# Tuning a minibinder against a Paenibacillus endonuclease/exonuclease/phosphatase family protein

The target is an endonuclease/exonuclease/phosphatase family protein from Paenibacillus.

Target sequence: MHWCYGDNVIHEPEPGRMQKREYGIAILSKYKILSHQHYPLSSDESEQRGLLAAVLDADGINLHFYTTHLGLAQSERVEQVKEIINIVASHTMEPCIITGDFNAHPDSVEVASMSPAFCSAFADEHDAFTFPAGNAVETLDYIFVNHQSGNIEDRTVIHSSLASDHYPLAAKLLL

Starting binder: RRRRSRLAGLFPGLNPRKLPQKAIIWPPNGRILIFFAFPRKSGENSREFDPNLTEEEAQENFEEVLETFEEVLEKF

Predicted structure:
């Protein structure tokens, strides 16, 4: 099994420890990770945000996989999505998957700007609510795919509050 | 917590203190399963990283993510 990690926030070690406390985003994969890169996103005076990119060897196909967690202010997210689109633009002729907590509703300008290059795996699901777990009434979390990612065979929101106050998402696709 | 996920130890060298905020990629049966999950947020204001998160809380939350993922694998 393979993994990569992108630091968004680094704090000093706990008392009596040497290891710094890191908070960020990760990609865990059964596919070999050929390369990875973490991109800081424009974050004003708020918590630093980032985009983690990995190129996966999906049985001989280069799969460009991304994950992010966007800021809480809309003006910040609009800029962050613009930066994401610019970062991924050189790979959009290959399979690209962008996942994340976008902190934005499906009808927001920032989510709309992912189109037409990317489409949510849940675009046709009128009740794909992810937040808050236990009584979800908002969609804040997405799996975006491009045309080159092939067909989405299945998708589901995992109604579990065990690990988080957001519901996990799952999608199954054939490249 | 009495039960370990069967997936524990599949990610050698992963430090729980670096807790992944998102994303597991798993290829069941020649398909690609994308599982996107988050760590537990602590405190009522979950907008930002909690600097008081202990190593034990981080480890427990990672095991909870893996447990949830294992249940999804059984369905897919």
């Amino acid at each position: 099994m393979h993994w990569c990690y992108g630091d968004n926030v680094i704090h000093e070690p706990e008392p009596g420890r040497m290891q710094k406390r890191e908070y960020g985003i990760a990609i865990l994969s059964k596919y070999k990770i050929l390369s990875h890169q973490h991109y800081p996103l424009s974050s004003d005076e708020s918590e630093q945000r980032g985009l983690l990119a990995a190129v996966l060897d999906a049985d001989g196909i280069n799969l460009h996989f991304y994950t992010t967690h966007l800021g809480l202010a809309q003006s910040e997210r609009v800029e962050q999505v613009k930066e994401i689109i610019n970062i991924v633009a050189s790979h959009t002729m290959e399979p690209c998957i962008i996942t994340g907590d976008f902190n934005a509703h499906p009808d927001s300008v920032e989510v709309a700007s992912m189109s037409p290059a990317f489409c949510s795996a849940f675009a046709d699901e009128h009740d794909a609510f992810t937040f808050p777990a236990g009584n979800a009434v908002e969609t804040l979390d997405y799996i975006f795919v491009n045309h080159q990612s092939g067909n989405i065979e299945d998708r589901t929101v995992i109604h579990s509050s065990l690990a988080s106050d957001h519901y996990p998402l799952a999608a199954k696709l054939l490249l | 917590r009495r039960r370990r996920s069967r997936l524990a130890g599949l990610f050698p060298g992963l430090n729980p203190r670096k807790l992944p905020q998102k994303a597991i990629i798993w290829p069941p049966n020649g398909r690609i399963l994308i599982f996107f999950a988050f760590p537990r947020k602590s405190g009522e204001n979950s907008r930002e990283f909690d600097p008081n998160l202990t190593e034990e809380e981080a480890q427990e939350n990672f095991e909870e993510v893996l447990e949830t993922f294992e249940e999804v694998l059984e369905k897919f």

The structures here are computer models, so read every effect on binding as a prediction rather than a measurement.

## Round 1

What happens when p.Ala23Asp/p.Ser46Lys puts charges in the binder's first strand and a loop? The predicted effect is strongly negative, and the starting design remains the incumbent.

Binder Ala23 pairs its backbone with target Leu28 and rests against target Phe65, while binder Ser46 only grazes target Asp165. Burying a carboxylate beside an aromatic ring is a plausible cost, but the variant cannot be placed reliably, and neither substitution is tested alone.

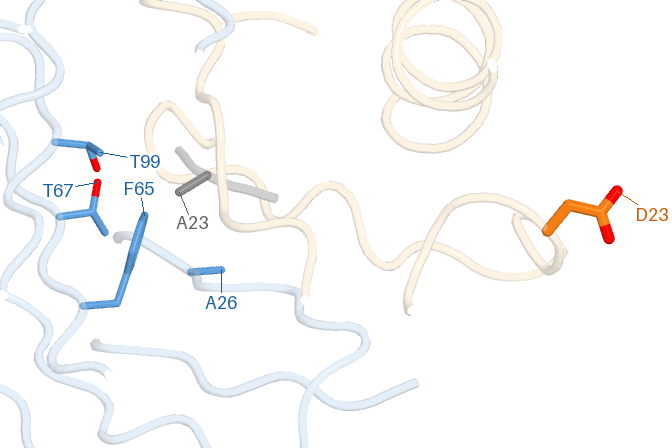
The p.Ala23Asp variant is laid onto the earlier pose, with the old side chain gray, the new one orange, and target Ala26, Phe65, Thr67 and Thr99 blue. In every panel, a dashed line is a polar contact in that particular model; a bond that most other predictions lack is treated as absent in the text.

## Round 2

How does the binder fare with p.Pro27Gly/p.Phe35Lys, one substitution in each strand? The pair is expected to hurt and is dropped.

Binder Pro27 lies against target Lys30 and Tyr31, and binder Phe35 against target Pro168. Glycine loosens a backbone, and lysine trades a flat ring for a flexible charge. Either could weaken the packing, though there is no dependable model of the new complex to check.

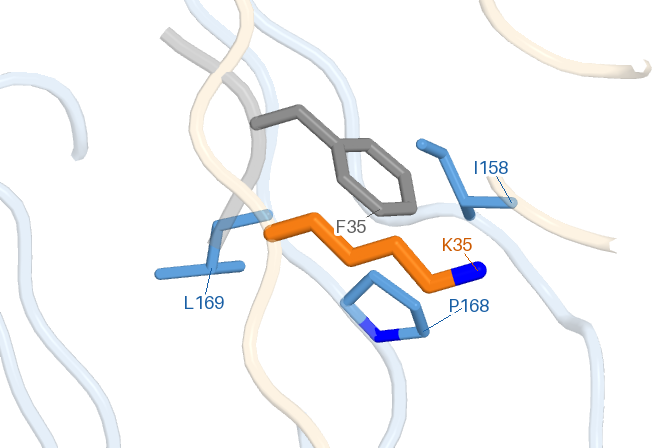
The p.Phe35Lys substitution is shown with target Ile158, Pro168 and Leu169.

## Round 3

What comes of p.Glu48Asn/p.Asn61Leu, in a loop and the helix? It is predicted to destabilize the complex, so the incumbent stays.

Binder Glu48 sits near target Glu47, and removing that repulsion looks attractive. However, binder Asn61 hydrogen-bonds to the backbone of target Ala163, which a leucine side chain cannot do. The variant's placement is uncertain, leaving that lost bond only a possible cause.

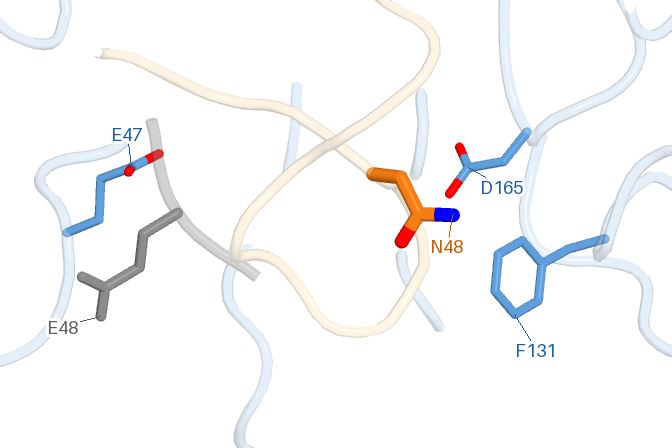
The p.Glu48Asn variant is laid onto the earlier pose beside target Glu47, Phe131 and Asp165.

## Round 4

Where does p.Pro20Asp/p.Lys22Ala, at the entrance to the first strand, leave the design? The predicted effect is strongly positive, and this variant becomes the incumbent.

Binder Pro20 simply leans on target Ala26. Aspartate instead contacts target Tyr23, hydrogen-bonds to target His69 and pairs its backbone with target Gly24. Binder position 22 makes little contact before or after. Elsewhere, binder Lys18 and Arg40 gain backbone bonds to target Gly24 and Ser164 respectively, while binder Arg17 loses both a salt bridge to target Glu14 and a repulsive approach to target Arg21.

Unlike proline, aspartate offers a backbone NH and a polar side chain, which probably suit this edge of the target, although binder Ala22 may also contribute.

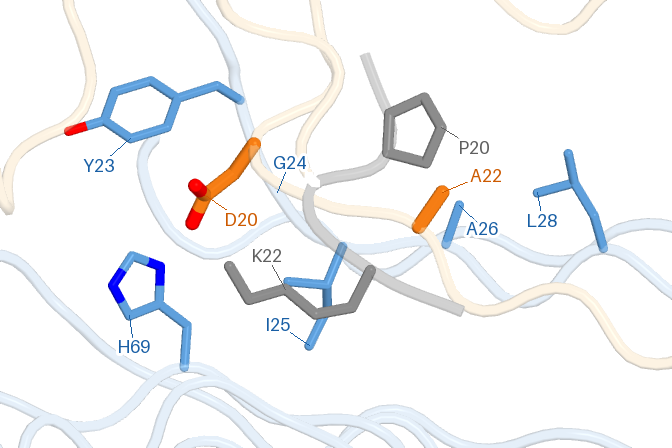
For p.Pro20Asp/p.Lys22Ala, the old binder is laid onto the new pose with target Tyr23, Gly24, Ile25, Ala26, Leu28 and His69.

## Round 5

What does p.Pro12Val/p.Glu64Leu do in a loop and the helix? Predicted binding is essentially unchanged, and the pair is not kept.

Binder position 12 bonds to target Trp3 through its backbone, which valine preserves. Binder Leu64 packs against target Leu162 and Ala163, where glutamate only brushes them, but the added nonpolar contact brings no evident net benefit.

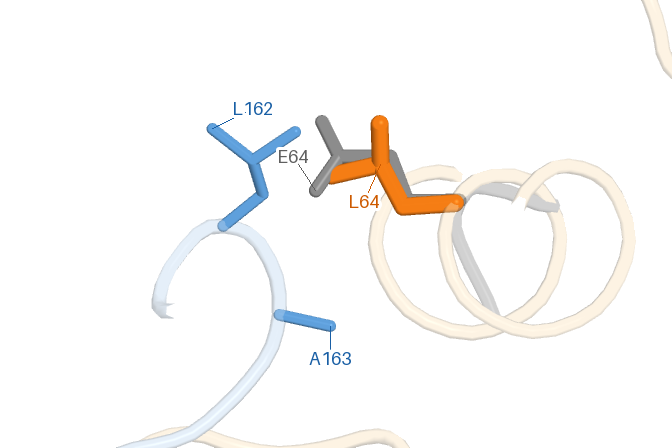
The p.Glu64Leu substitution appears beside target Leu162 and Ala163.

## Round 6

What if p.Phe36Leu/p.Phe38Lys replaces two rings, in the second strand and the loop after it? This is predicted to stabilize the complex, and both substitutions are carried forward.

Binder Phe38 lies against target Asp101, Asp141 and His166, a polar, acidic setting for a hydrophobic ring. Lysine forms a salt bridge with target Asp101 and a hydrogen bond to target His69. Binder Leu36 keeps the backbone pairing with target Leu169 and contact with target Gly100, but gives up target Thr99 and Asp141. Charge matching is the likeliest explanation, though the two effects cannot be separated.

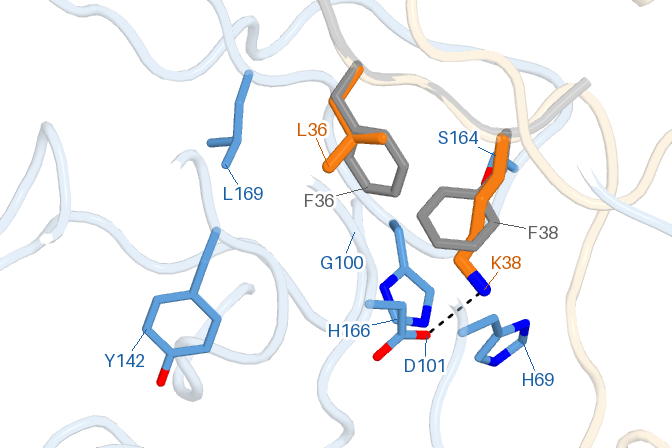
The p.Phe36Leu/p.Phe38Lys pair is shown with target His69, Gly100, Asp101, Tyr142, Ser164, His166 and Leu169.

## Round 7

How does p.Leu10Lys/p.Thr68Ile, in a loop and the helix, compare? The predicted effect is neutral, leaving the incumbent in place.

Binder Lys10 contacts target Met1 as leucine does, presumably through its hydrocarbon stem. Binder Ile68 settles against target Ile158, which threonine scarcely reaches, yet the pair gains nothing overall.

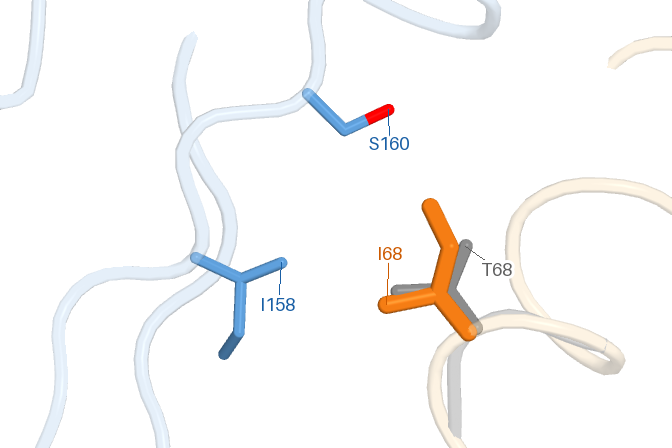
Target Ile158 and Ser160 are drawn with p.Thr68Ile.

## Round 8

What follows from p.Phe35Tyr/p.Asn52Asp, in the second strand and a loop? It is expected neither to help nor to hurt, and is set aside.

Binder Tyr35 keeps the ring's contacts with target Ile158 and Pro168 and adds target Ala170. Binder position 52, previously without a lasting partner, forms a salt bridge with target Arg17. Such a bridge may barely repay the cost of displacing water.

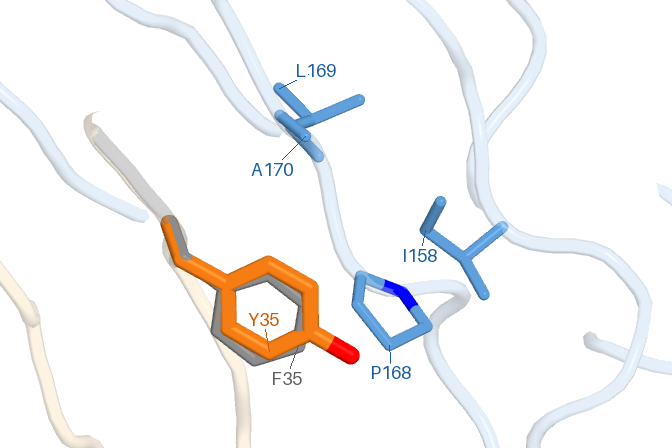
The p.Phe35Tyr substitution is shown with target Ile158, Pro168, Leu169 and Ala170.

## Round 9

And what of the loop pair p.Ser46Ala/p.Asn52Asp? Predicted stability stays about level, so the incumbent holds.

Serine and alanine at binder position 46 both merely skim target Glu47 and Leu72. Binder Asp52 now hardly reaches target Arg17, suggesting that its salt bridge is not a firm feature.

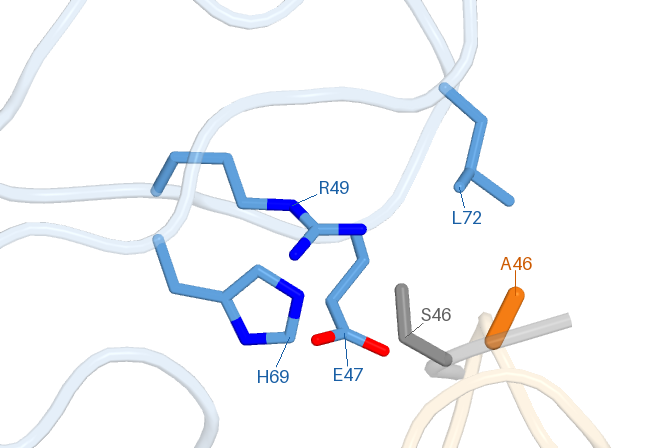
Target Glu47, Arg49, His69 and Leu72 are drawn with p.Ser46Ala.

## Round 10

What happens when p.Leu14Phe/p.Phe62Leu swaps residue types between a loop and the helix? The predicted effect is negative, and the swap is discarded.

Binder Phe14 retains contact with target Trp3 and Leu28 and adds target Ala26. Binder position 62 loses its hold on target Leu28. The salt bridge to target Glu22 also passes from binder Lys18 to binder Arg17. The shorter helix residue may be responsible, or the larger loop residue may disturb its neighbours.

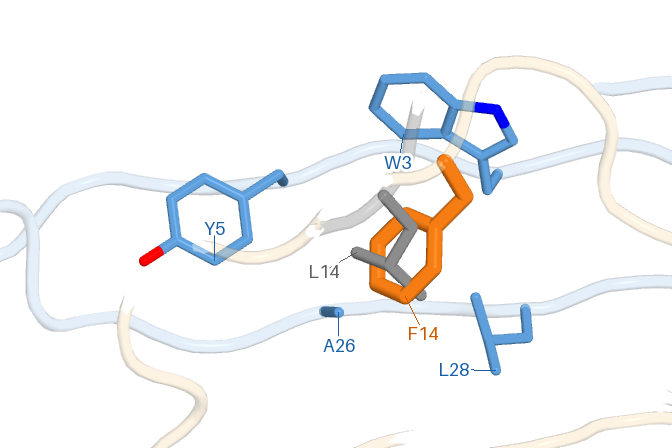
The p.Leu14Phe substitution appears with target Trp3, Tyr5, Ala26 and Leu28.

## Round 11

How does the design respond to p.Leu10Ile/p.Trp26Gln, in a loop and the first strand? These substitutions are expected to hurt, and neither is retained.

Binder Ile10 has less contact with target Met1 than leucine has. Binder Gln26 still meets target Met1 and Lys30 but lacks tryptophan's contact with target Ser29. Thinner packing at either position could explain the result.

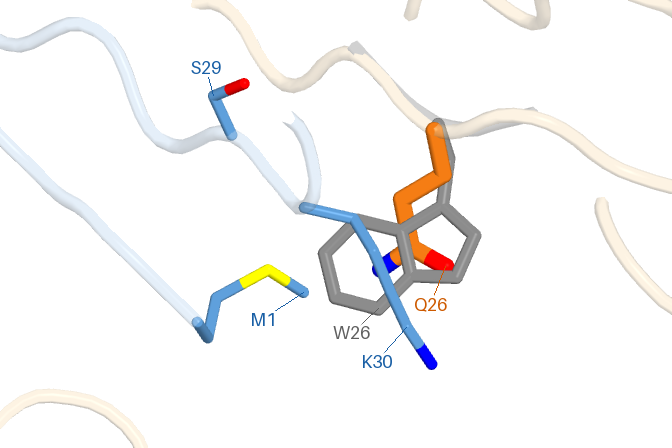
Target Met1, Ser29 and Lys30 are shown with p.Trp26Gln.

## Round 12

What does p.Arg31Glu/p.Asn61Gln bring to the second strand and the helix? It is predicted to destabilize the complex, and the incumbent is unchanged.

Binder Arg31 forms a salt bridge with target Glu153 and lies along target Lys172 and Leu174. Glutamate bridges to target Lys172 instead and loses the other contacts. Binder Gln61 also loses asparagine's contact with target Ala163. A replacement salt bridge apparently does not cover the combined losses.

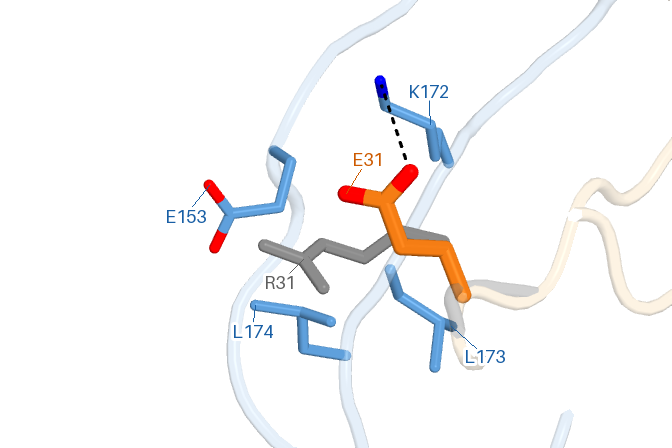
The p.Arg31Glu substitution is drawn with target Glu153, Lys172, Leu173 and Leu174.

## Round 13

What results from p.Ile24Leu/p.Arg47Glu, in the first strand and a loop? Little change in binding is predicted, so the pair is left behind.

Either aliphatic residue at binder position 24 covers target Leu28. Reversing the charge at binder position 47 removes its contact with target Glu47, which therefore seems dispensable.

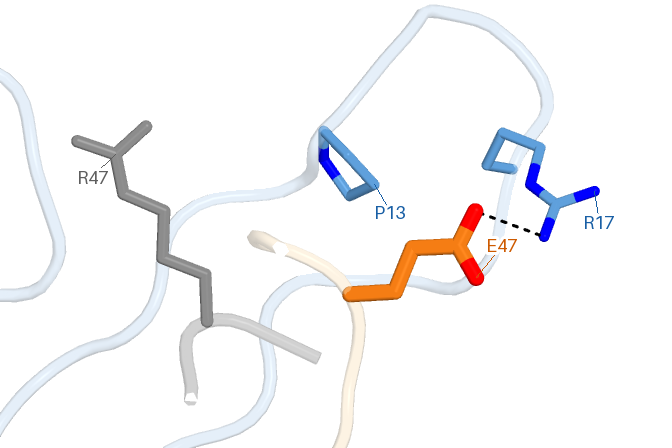
For p.Arg47Glu, the old binder is laid onto the new pose with target Pro13 and Arg17.

## Round 14

What if p.Ala23Leu/p.Ile25Tyr enlarges two side chains on the first strand? The predicted effect is negative, and the incumbent remains.

Backbone pairing survives at both positions. Binder Leu23 adds contacts with target Ile27 and Thr99, while binder Tyr25 gains target Leu63 but loses target Ser29 and Tyr31. Nearby, binder Pro27 loses contact with target Lys30. The extra bulk may distort an already close fit.

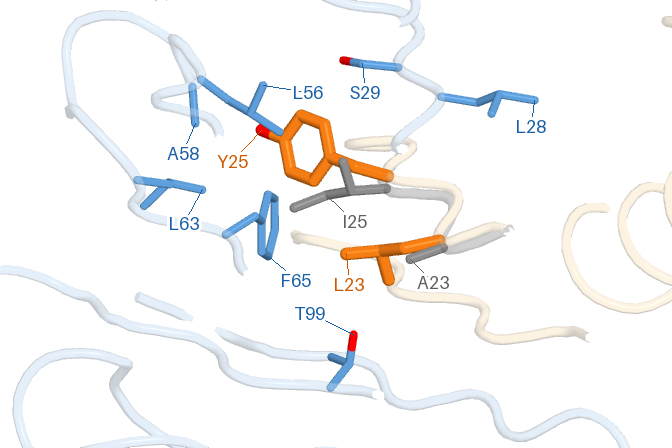
The p.Ala23Leu/p.Ile25Tyr pair appears with target Leu28, Ser29, Leu56, Ala58, Leu63, Phe65 and Thr99.

## Round 15

How does p.Pro28Val/p.Phe35Tyr, one substitution per strand, turn out? It is expected to help and becomes the incumbent.

Neither proline nor valine at binder position 28 has a persistent target contact. Binder Tyr35 keeps target Pro168 but loses target Ile158, and binder Lys41 gains a hydrogen bond to target Tyr23. These contacts do not clearly explain the gain. Tyrosine's neutral showing in round 8 hints that valine's preference for strands matters, but valine is never tested alone.

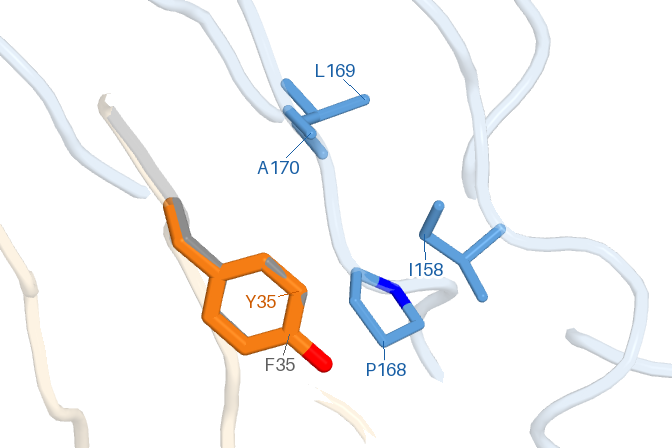
Target Ile158, Pro168, Leu169 and Ala170 are drawn with p.Phe35Tyr.

## Round 16

What do the loop substitutions p.Leu14Lys/p.Lys41Val do? Together they are predicted to destabilize the complex, and they are not adopted.

Binder Leu14 rests on target Trp3, and binder Lys41 hydrogen-bonds to target Tyr23. Neither replacement holds a steady contact, and binder Pro12 also loses its backbone bond to target Trp3. Lysine probably suits the nonpolar site poorly, while valine's side chain cannot supply the hydrogen bond.

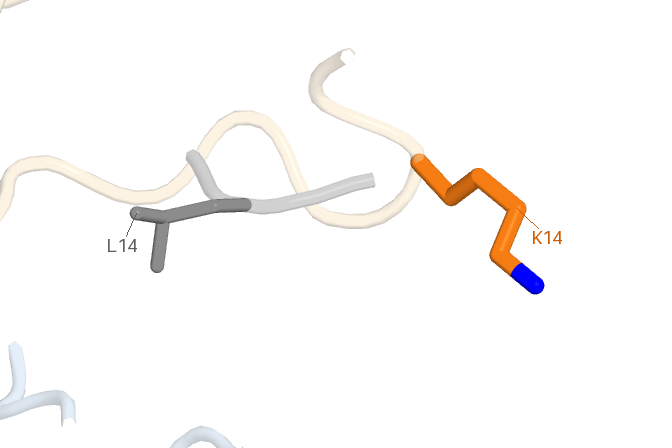
For p.Leu14Lys, the old binder is laid onto the new pose, with no target residue near enough to draw.

## What this target wants from a binder

The best design is the incumbent from round 15, carrying p.Pro20Asp/p.Lys22Ala/p.Pro28Val/p.Phe35Tyr/p.Phe36Leu/p.Phe38Lys. Relative to the start, the predicted effect is strongly positive, and the interface is modelled with confidence.

Final binder: RRRRSRLAGLFPGLNPRKLDQAAIIWPVNGRILIYLAKPRKSGENSREFDPNLTEEEAQENFEEVLETFEEVLEKF

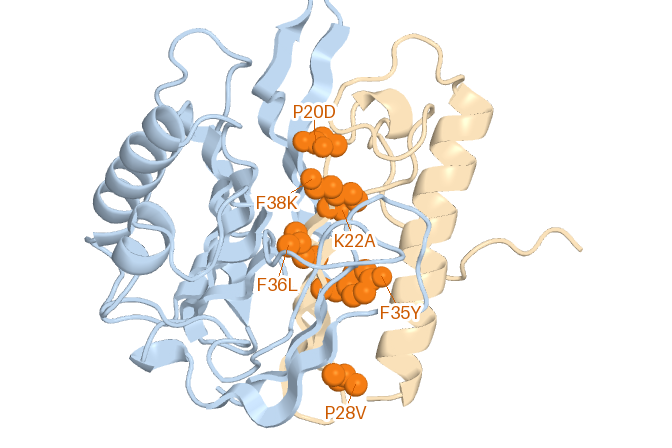
The whole final complex shows the target in pale blue and the binder in pale orange, with side chains that differ from the start as orange spheres.

The predictions favor two binder strands that pair backbone to backbone with the target, one along target Ala26 to Lys30 and the other along target Leu169 to Leu173. Their packing comes from the binder's small Ala23, aliphatic Ile25, Ile32, Ile34 and Leu36, and rings at positions 26, 27 and 35. Binder Leu14 and Phe62 cover target Trp3 and Leu28 respectively.

Around target His69 and Asp101, the models prefer polar partners, with aspartate at binder position 20 and lysine at 38. They also favor keeping binder Arg31 opposite target Glu153, along with binder Lys41 and Asn61.

Because the substitutions come in pairs, the cautions are inferences. The predictions argue against charge or bulk at binder position 23, a large ring at 25, lysine at 14 or 35, and removing the rings at 26, 27 or 62. Extra nonpolar contact at binder positions 64 and 68, or a salt bridge from 52, offers little predicted benefit.